Designing a minibinder against an Oceanicaulis acetyltransferase

An exposed valine on a helix stood out in the binding site of the target, a putative acetyltransferase from Oceanicaulis. The site also included acidic residues and a loop bearing both basic and hydrophobic side chains.

Target sequence: MPETTLTRLEPDQFDAVNAMILRSKAFWGYDADMMAKMETVLRLDPAAAAEGRAIAAWQAGAPMGLAQISAPYEAEGGFAVMLDLLFIAPEAIGSGLGKQLYDWALDQARMADAVSLHILSDPNARGFYTAMGASFVEDRPSKLIPDRVLPWLEHRLT

Starting binder, 64 residues: MVEELFALVDDGFTDDEIEEIIEENYDESEAISMYRELRDKYAGASDAAKRNRLSRILRWILGI

The two are predicted to dock like this:
Amino acid sequence: MPETTLTRLEPDQFDAVNAMILRSKAFWGYDADMMAKMETVLRLDPAAAAEGRAIAAWQAGAPMGLAQISAPYEAEGGFAVMLDLLFIAPEAIGSGLGKQLYDWALDQARMADAVSLHILSDPNARGFYTAMGASFVEDRPSKLIPDRVLPWLEHRLT
Amino acid sequence: MVEELFALVDDGFTDDEIEEIIEENYDESEAISMYRELRDKYAGASDAAKRNRLSRILRWILGI
Repeated sequence: MPETTLTRLEPDQFDAVNAMILRSKAFWGYDADMMAKMETVLRLDPAAAAEGRAIAAWQAGAPMGLAQISAPYEAEGGFAVMLDLLFIAPEAIGSGLGKQLYDWALDQARMADAVSLHILSDPNARGFYTAMGASFVEDRPSKLIPDRVLPWLEHRLT
Repeated sequence: MVEELFALVDDGFTDDEIEEIIEENYDESEAISMYRELRDKYAGASDAAKRNRLSRILRWILGI
């Protein structure tokens, strides 16, 4: 099994990671028009990388995963952090990497003194997040994908 | 378009009020463009808190 390393991102890695995000999203069979919209929206935030709010997983120099969290914001009961991005390369699905990245996000949220992690989940990922300990809050309609609702989940940290 | 959103923050509107204003005045294509602009053009230190807040509101509206 190739060794996986988790690192903060440097600017010369952004293009490779953004390409991996698109490969991961394309795995689920969205049409070309929707993929074009997703490409403009689902990209690593350079400010998050510079602020240490993003981490990438690498195997043999290839990007295999990415997690990105928001800066803390006020929510009911204290501060919350949003899990902005969690993507695994298709070839790494089922490898345990998703849990490693999710645990990183929880650790970062705890270090920021957040009381909860908020997740707006792809429906295909809801089962993963609930297995990791997130709880369902409500469905929210997607403005990008007709007739699609996205589960909003919360992982309480306190 | 982003300058208008920054003005809403400066005028003291709540997140819910900003969300309603965006939904009433912009279509999905415009919201996507504003999100991209906030991410790519406004990653500067002086507006970081406003940018992060508006980006979160737009993600919430778009369902991403």

All structures and binding changes here came from a computational model's assessment of each interface, and none was measured. Each mutant was built on the best design so far, called the baseline, and compared with it. At the start, the target's exposed valine, V41, lay against binder residues I32, Y35 and I64.

1. Versus the starting design, S29D with L62V was predicted to bind far better. In the binder's fourth helix, L62 had made a backbone hydrogen bond with target K143, whereas the shorter V62 rested against target V41. Position 29, in the third helix, had no lasting target contact before or after. The new hydrophobic contact may have helped, but neither mutation was tested alone. Both entered the baseline.

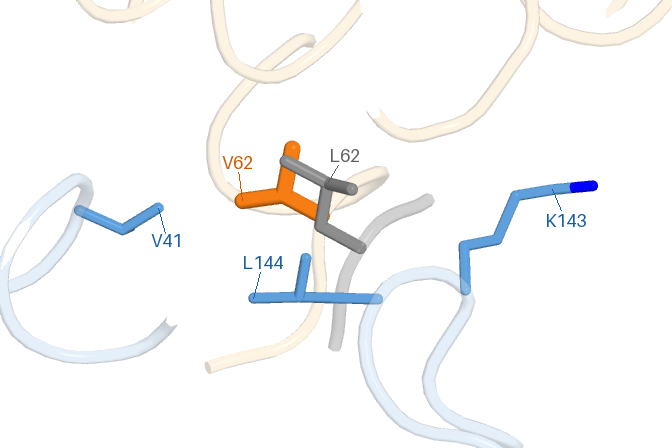
L62V with target V41, K143 and L144, showing the old side chain in gray, the new one in orange and target residues in blue. In every panel, a dashed line is a polar contact in that particular model; the text follows the consensus of the predictions, so the two can differ.

2. The bottom line on I32L with R59L was much poorer predicted binding. In the third helix, L32 kept target V41 but exchanged target L144 for T40. In the fourth, R59 had hydrogen-bonded to the backbone of target D84, which leucine could only lean against. Either loss may have mattered, and the baseline stayed.

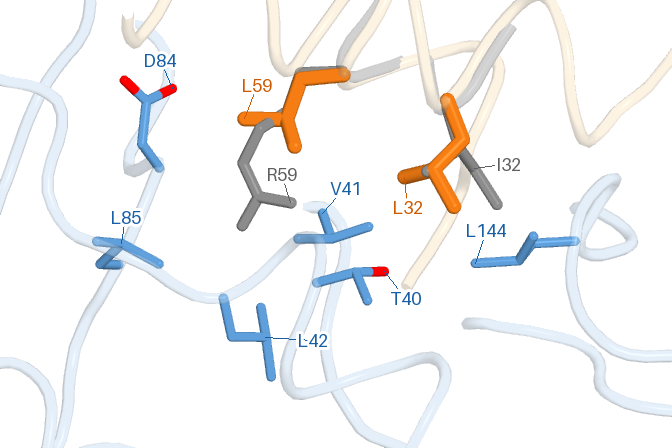
I32L and R59L with target T40, V41, D84 and L144.

3. E28K, R56Q and R59D were assessed together, and the verdict was a large predicted loss. In the baseline, third-helix E28 touched target K143 and L144, fourth-helix R56 lay on target Y73, and R59 bonded to target D84. The mutant could not be placed reliably. Repulsion was a plausible cause, since the mutations put lysine near lysine and aspartate near aspartate.

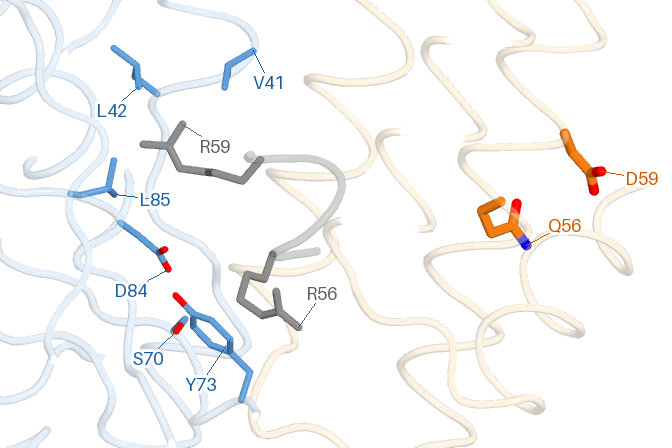
R56Q and R59D overlaid on the baseline pose, with target Y73 and D84.

4. Against the baseline, E28R with N52Q was expected to bind far worse. N52, in the binder's fourth helix, had hydrogen-bonded to target E51 and R53. No trustworthy arrangement emerged for the mutant. The longer glutamine may have misplaced its amide, or R28 may have been repelled by target K143.

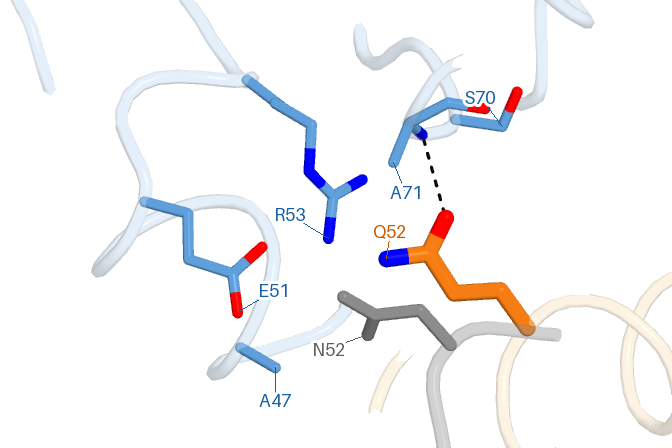
N52Q with target A47, E51 and R53.

5. For Y35H with R56L, the upshot was much weaker computed binding. Binder Y35, in the third helix, had covered target V41, while R56 met target Y73. The mutant's position was uncertain, leaving only inference: histidine offers valine less hydrophobic surface, and leucine lacks arginine's reach and its charge, which can attract an aromatic ring.

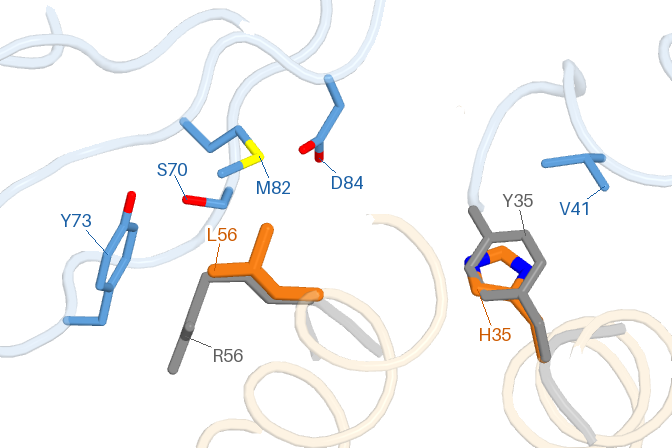
Y35H and R56L superimposed on the baseline pose, with target V41 and Y73.

6. E19R with R56E was evaluated as a large loss in predicted binding. Binder E19, in the second helix, had formed a salt bridge with target R140, but R19 found no stable partner. E56 left target Y73 for S70 and sat near the negative charge of target D84. Both charge reversals appeared ill suited to their surroundings, although binder R59 gained a salt bridge to D84.

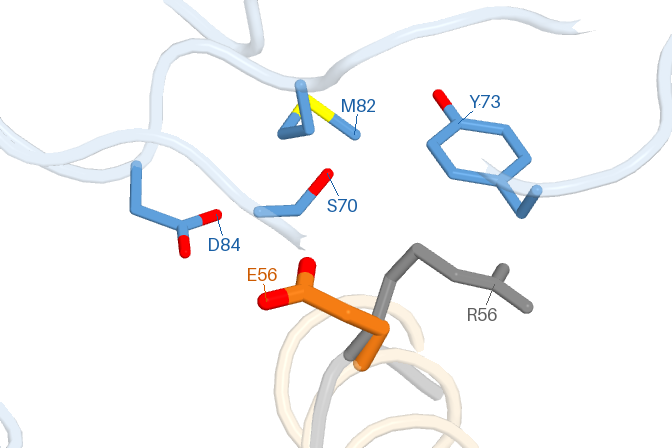
R56E with target S70, Y73 and D84.

7. Compared with the baseline, E19W with R56V was modelled as binding far worse. W19 lost the salt bridge to target R140 and made no lasting contact in its place. V56 still touched target Y73 and added M82, but binder N52 lost its hydrogen bonds to target E51 and R53. The added hydrophobic contact apparently did not offset the polar losses.

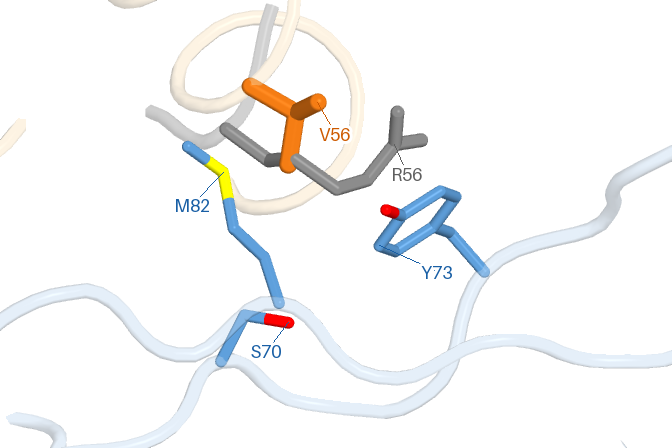
R56V with target S70, Y73 and M82.

8. The result for E23R, R51P and N52Q was much poorer predicted binding. Second-helix E23 had touched target K143, fourth-helix R51 had paired with target D45, and N52 had bonded to target E51 and R53. The model found no dependable placement. Proline removed a complementary charge and may have disturbed the helix, though either accompanying mutation could also have contributed.

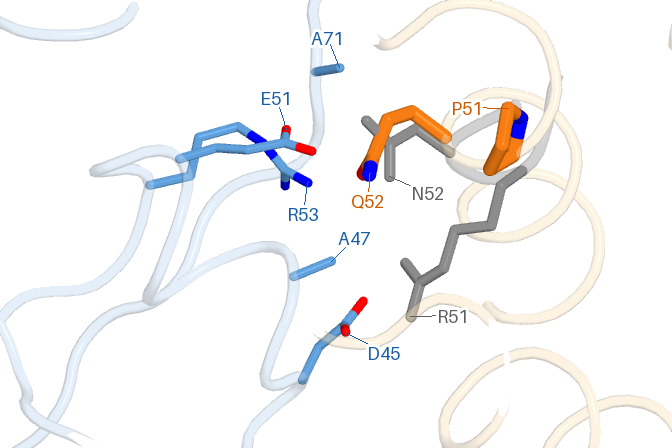
R51P and N52Q laid over the baseline pose, with target D45, E51 and R53.

9. R36H and R39N, both in the third helix, drew a verdict of a large predicted loss. H36 kept its contact with target T40, adding a bond to that residue's backbone and a contact with target R43. R39 had bonded to the backbone of target T40 and V41, whereas N39 only grazed target D45 and P46. Asparagine was probably too short to stand in for arginine.

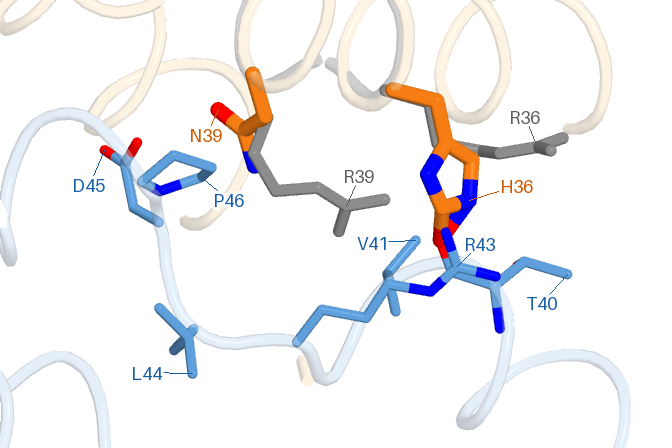
R36H and R39N with target T40, V41, R43 and D45.

10. Relative to the baseline, the mutant carrying E28I, A43R and I64R was predicted to bind far worse. E28 had touched target K143 and L144, and the binder's loop residue A43 had met target P46. Terminal I64 had nestled among target M38, V41, L42 and L144. Placing a charge in that hydrophobic patch was a likely cost, but no reliable complex was available to show it.

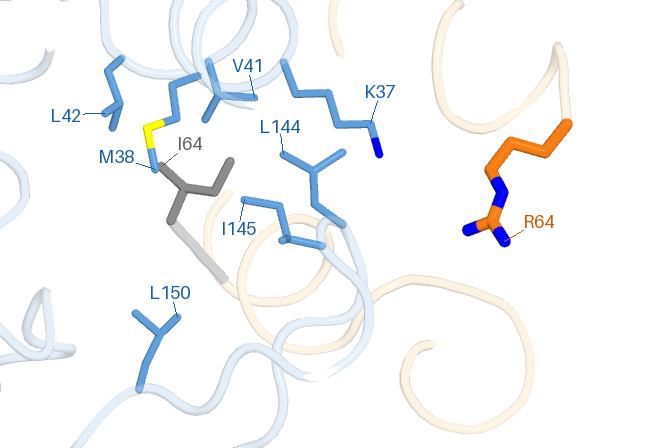
I64R overlaid on the baseline pose, with target M38, V41, L42 and L144.

11. The bottom line on V62L with I64L was essentially unchanged predicted binding. L62 left target V41 for L144 and I145, and its backbone bonded to target S142. L64 kept target V41 but traded its other partners for K37, I145 and R148. The binder's tail seemed to tolerate this reshuffling of hydrophobic side chains, but the baseline was retained.

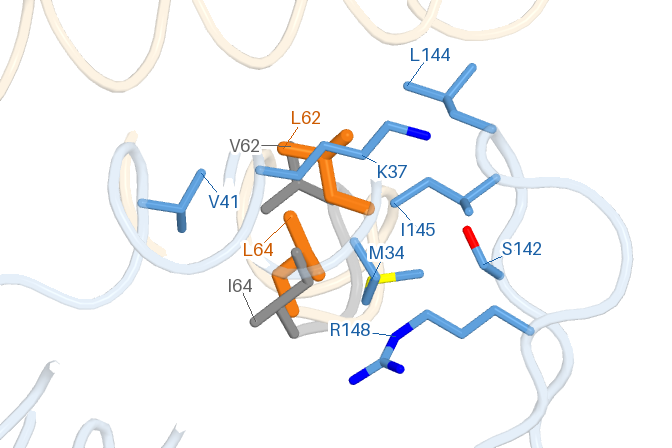
V62L and I64L with target V41, S142, L144 and I145.

12. E28K with R51F was assessed as a large computed loss, and the model could not settle on a bound arrangement. Phenylalanine could not reproduce the salt bridge from binder R51 to target D45. Position 28 again carried a positive charge where glutamate had met target K143, so either mutation could have been responsible.

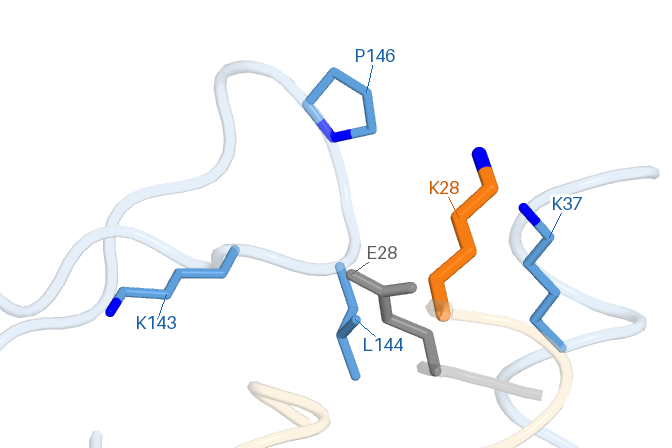
E28K with target K37, K143 and L144.

13. Versus the baseline, I32W with I61E was expected to bind far worse. Binder I32 had fitted against target V41 and L144, while fourth-helix I61 only brushed target R140 and K143. The mutant's placement was too doubtful to interpret. Tryptophan may have been too bulky, or glutamate may have been a poor substitute for a hydrophobic residue.

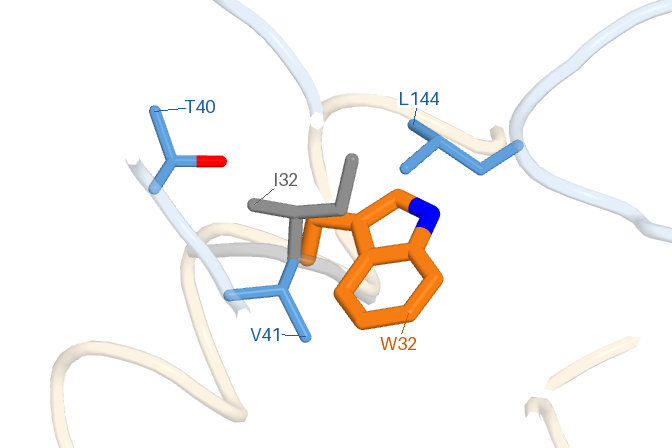
I32W superimposed on the baseline pose, with target T40, V41 and L144.

14. For K50A with I64F, the upshot was improved predicted binding. Position 50, in the fourth helix, had no persistent target contact in either form. F64 kept target V41 and L42 but lost M38 and L144, while binder V62 gained a backbone hydrogen bond with target K143. An aromatic ring plausibly suited this hydrophobic patch, although the contacts did not clearly explain the gain. Both mutations were carried forward.

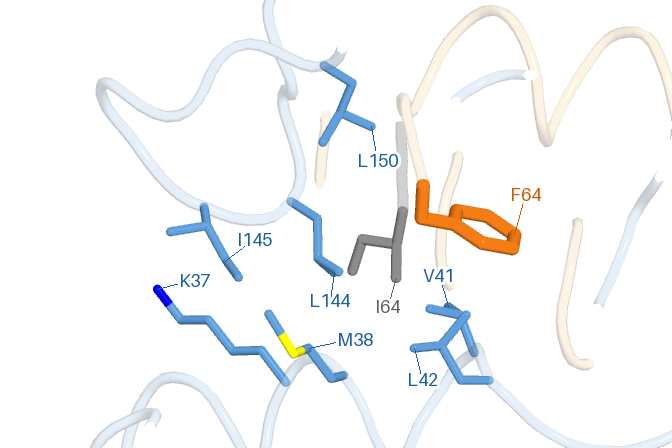
I64F with target M38, V41, L42 and L144.

15. E28A, I61L and V62L were evaluated together, and the verdict was a predicted gain. A28 touched target L144 instead of K143. Where I61 had only skimmed the target, L61 lay against its K143 and L144 and made backbone hydrogen bonds with both and with S142. L62 exchanged its backbone bonds to target K143 and L144 for one to S142, and reached I145. A closer fit along this loop may have outweighed the loss of salt bridges from binder E19 and E23. This mutant became the baseline.

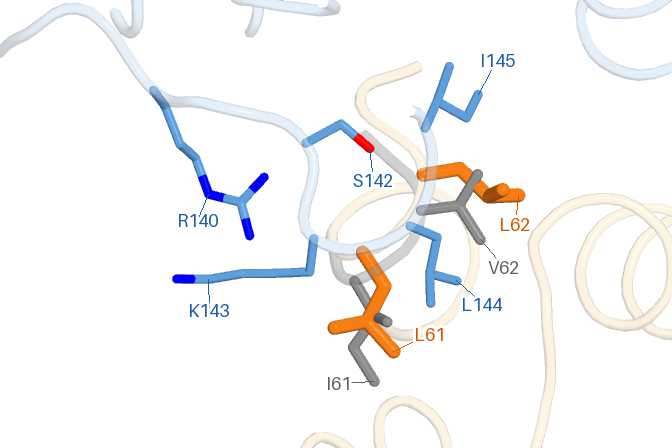
I61L and V62L with target S142, K143, L144 and I145.

16. Against that baseline, the combination of R39W, R56F and F64I was modelled as binding far worse. W39 lay along target residues R43 to P46 but lacked arginine's bonds to the backbone of T40 and V41. F56 shifted from target Y73 to M82, and I64 kept the partners of F64 except target R148. The aromatic contacts seemed a poor exchange for those of the arginines, though the effects could not be separated.

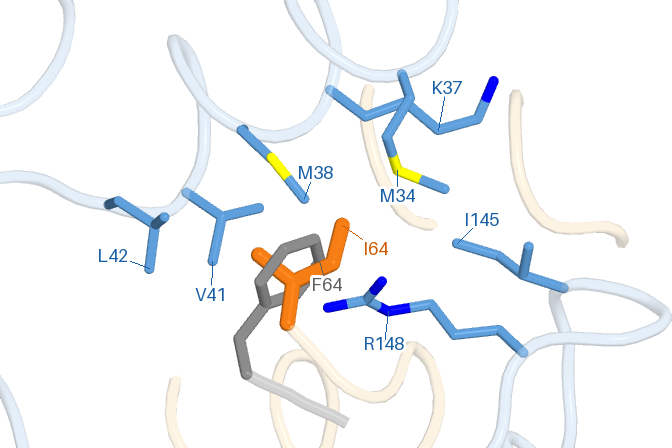
F64I with target M38, V41, I145 and R148.

17. The result for A28S, R39K and F64I was much poorer predicted binding, with no convincing placement. Binder A28 had touched target L144, R39 had bonded to target T40 and V41, and F64 had spanned the patch from target M38 to I145. Serine added polarity, lysine offered fewer hydrogen-bond donors and isoleucine less surface, so individually modest changes may have added up.

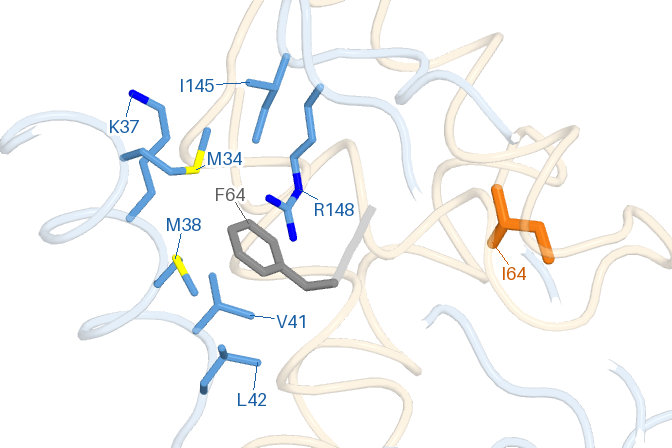
F64I laid over the baseline pose, with target K37, V41, L42 and I145.

The best design was mutant 15, predicted to bind far better than the start and modelled with a confident interface. It carried E28A, S29D, K50A, I61L and I64F, with position 62 back at its original leucine.

Final sequence: MVEELFALVDDGFTDDEIEEIIEENYDADEAISMYRELRDKYAGASDAAARNRLSRILRWLLGF

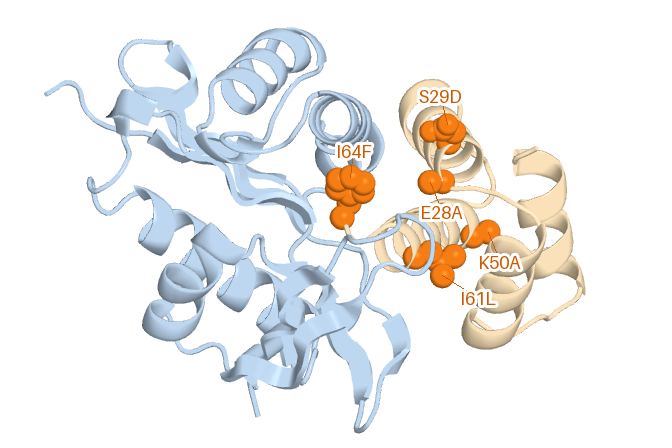
The final complex, with the target in pale blue, the binder in pale orange and side chains that differ from the start as orange spheres.

The predictions favored a hydrophobic binder tail: W60 against target M82, L120 and W152, leucines at 61 and 62 with their backbones bonded to the target's S142 to I145 loop, and F64 beside target M38, V41 and L42. On the binder's third helix, they favored I32 and Y35 over target V41, with a small A28 beside target L144.

Around that core, the preferred polar residues were binder R39 for the backbone of target T40 and V41, R51 for target D45, N52 for target E51 and R53, R56 for target Y73, and R59 for target D84. Because mutations always came in groups, these preferences remained inferences. The predictions argued against replacing those polar residues, and against giving the binder a positive charge at 28, great bulk at 32, or a charged side chain at 61 or 64.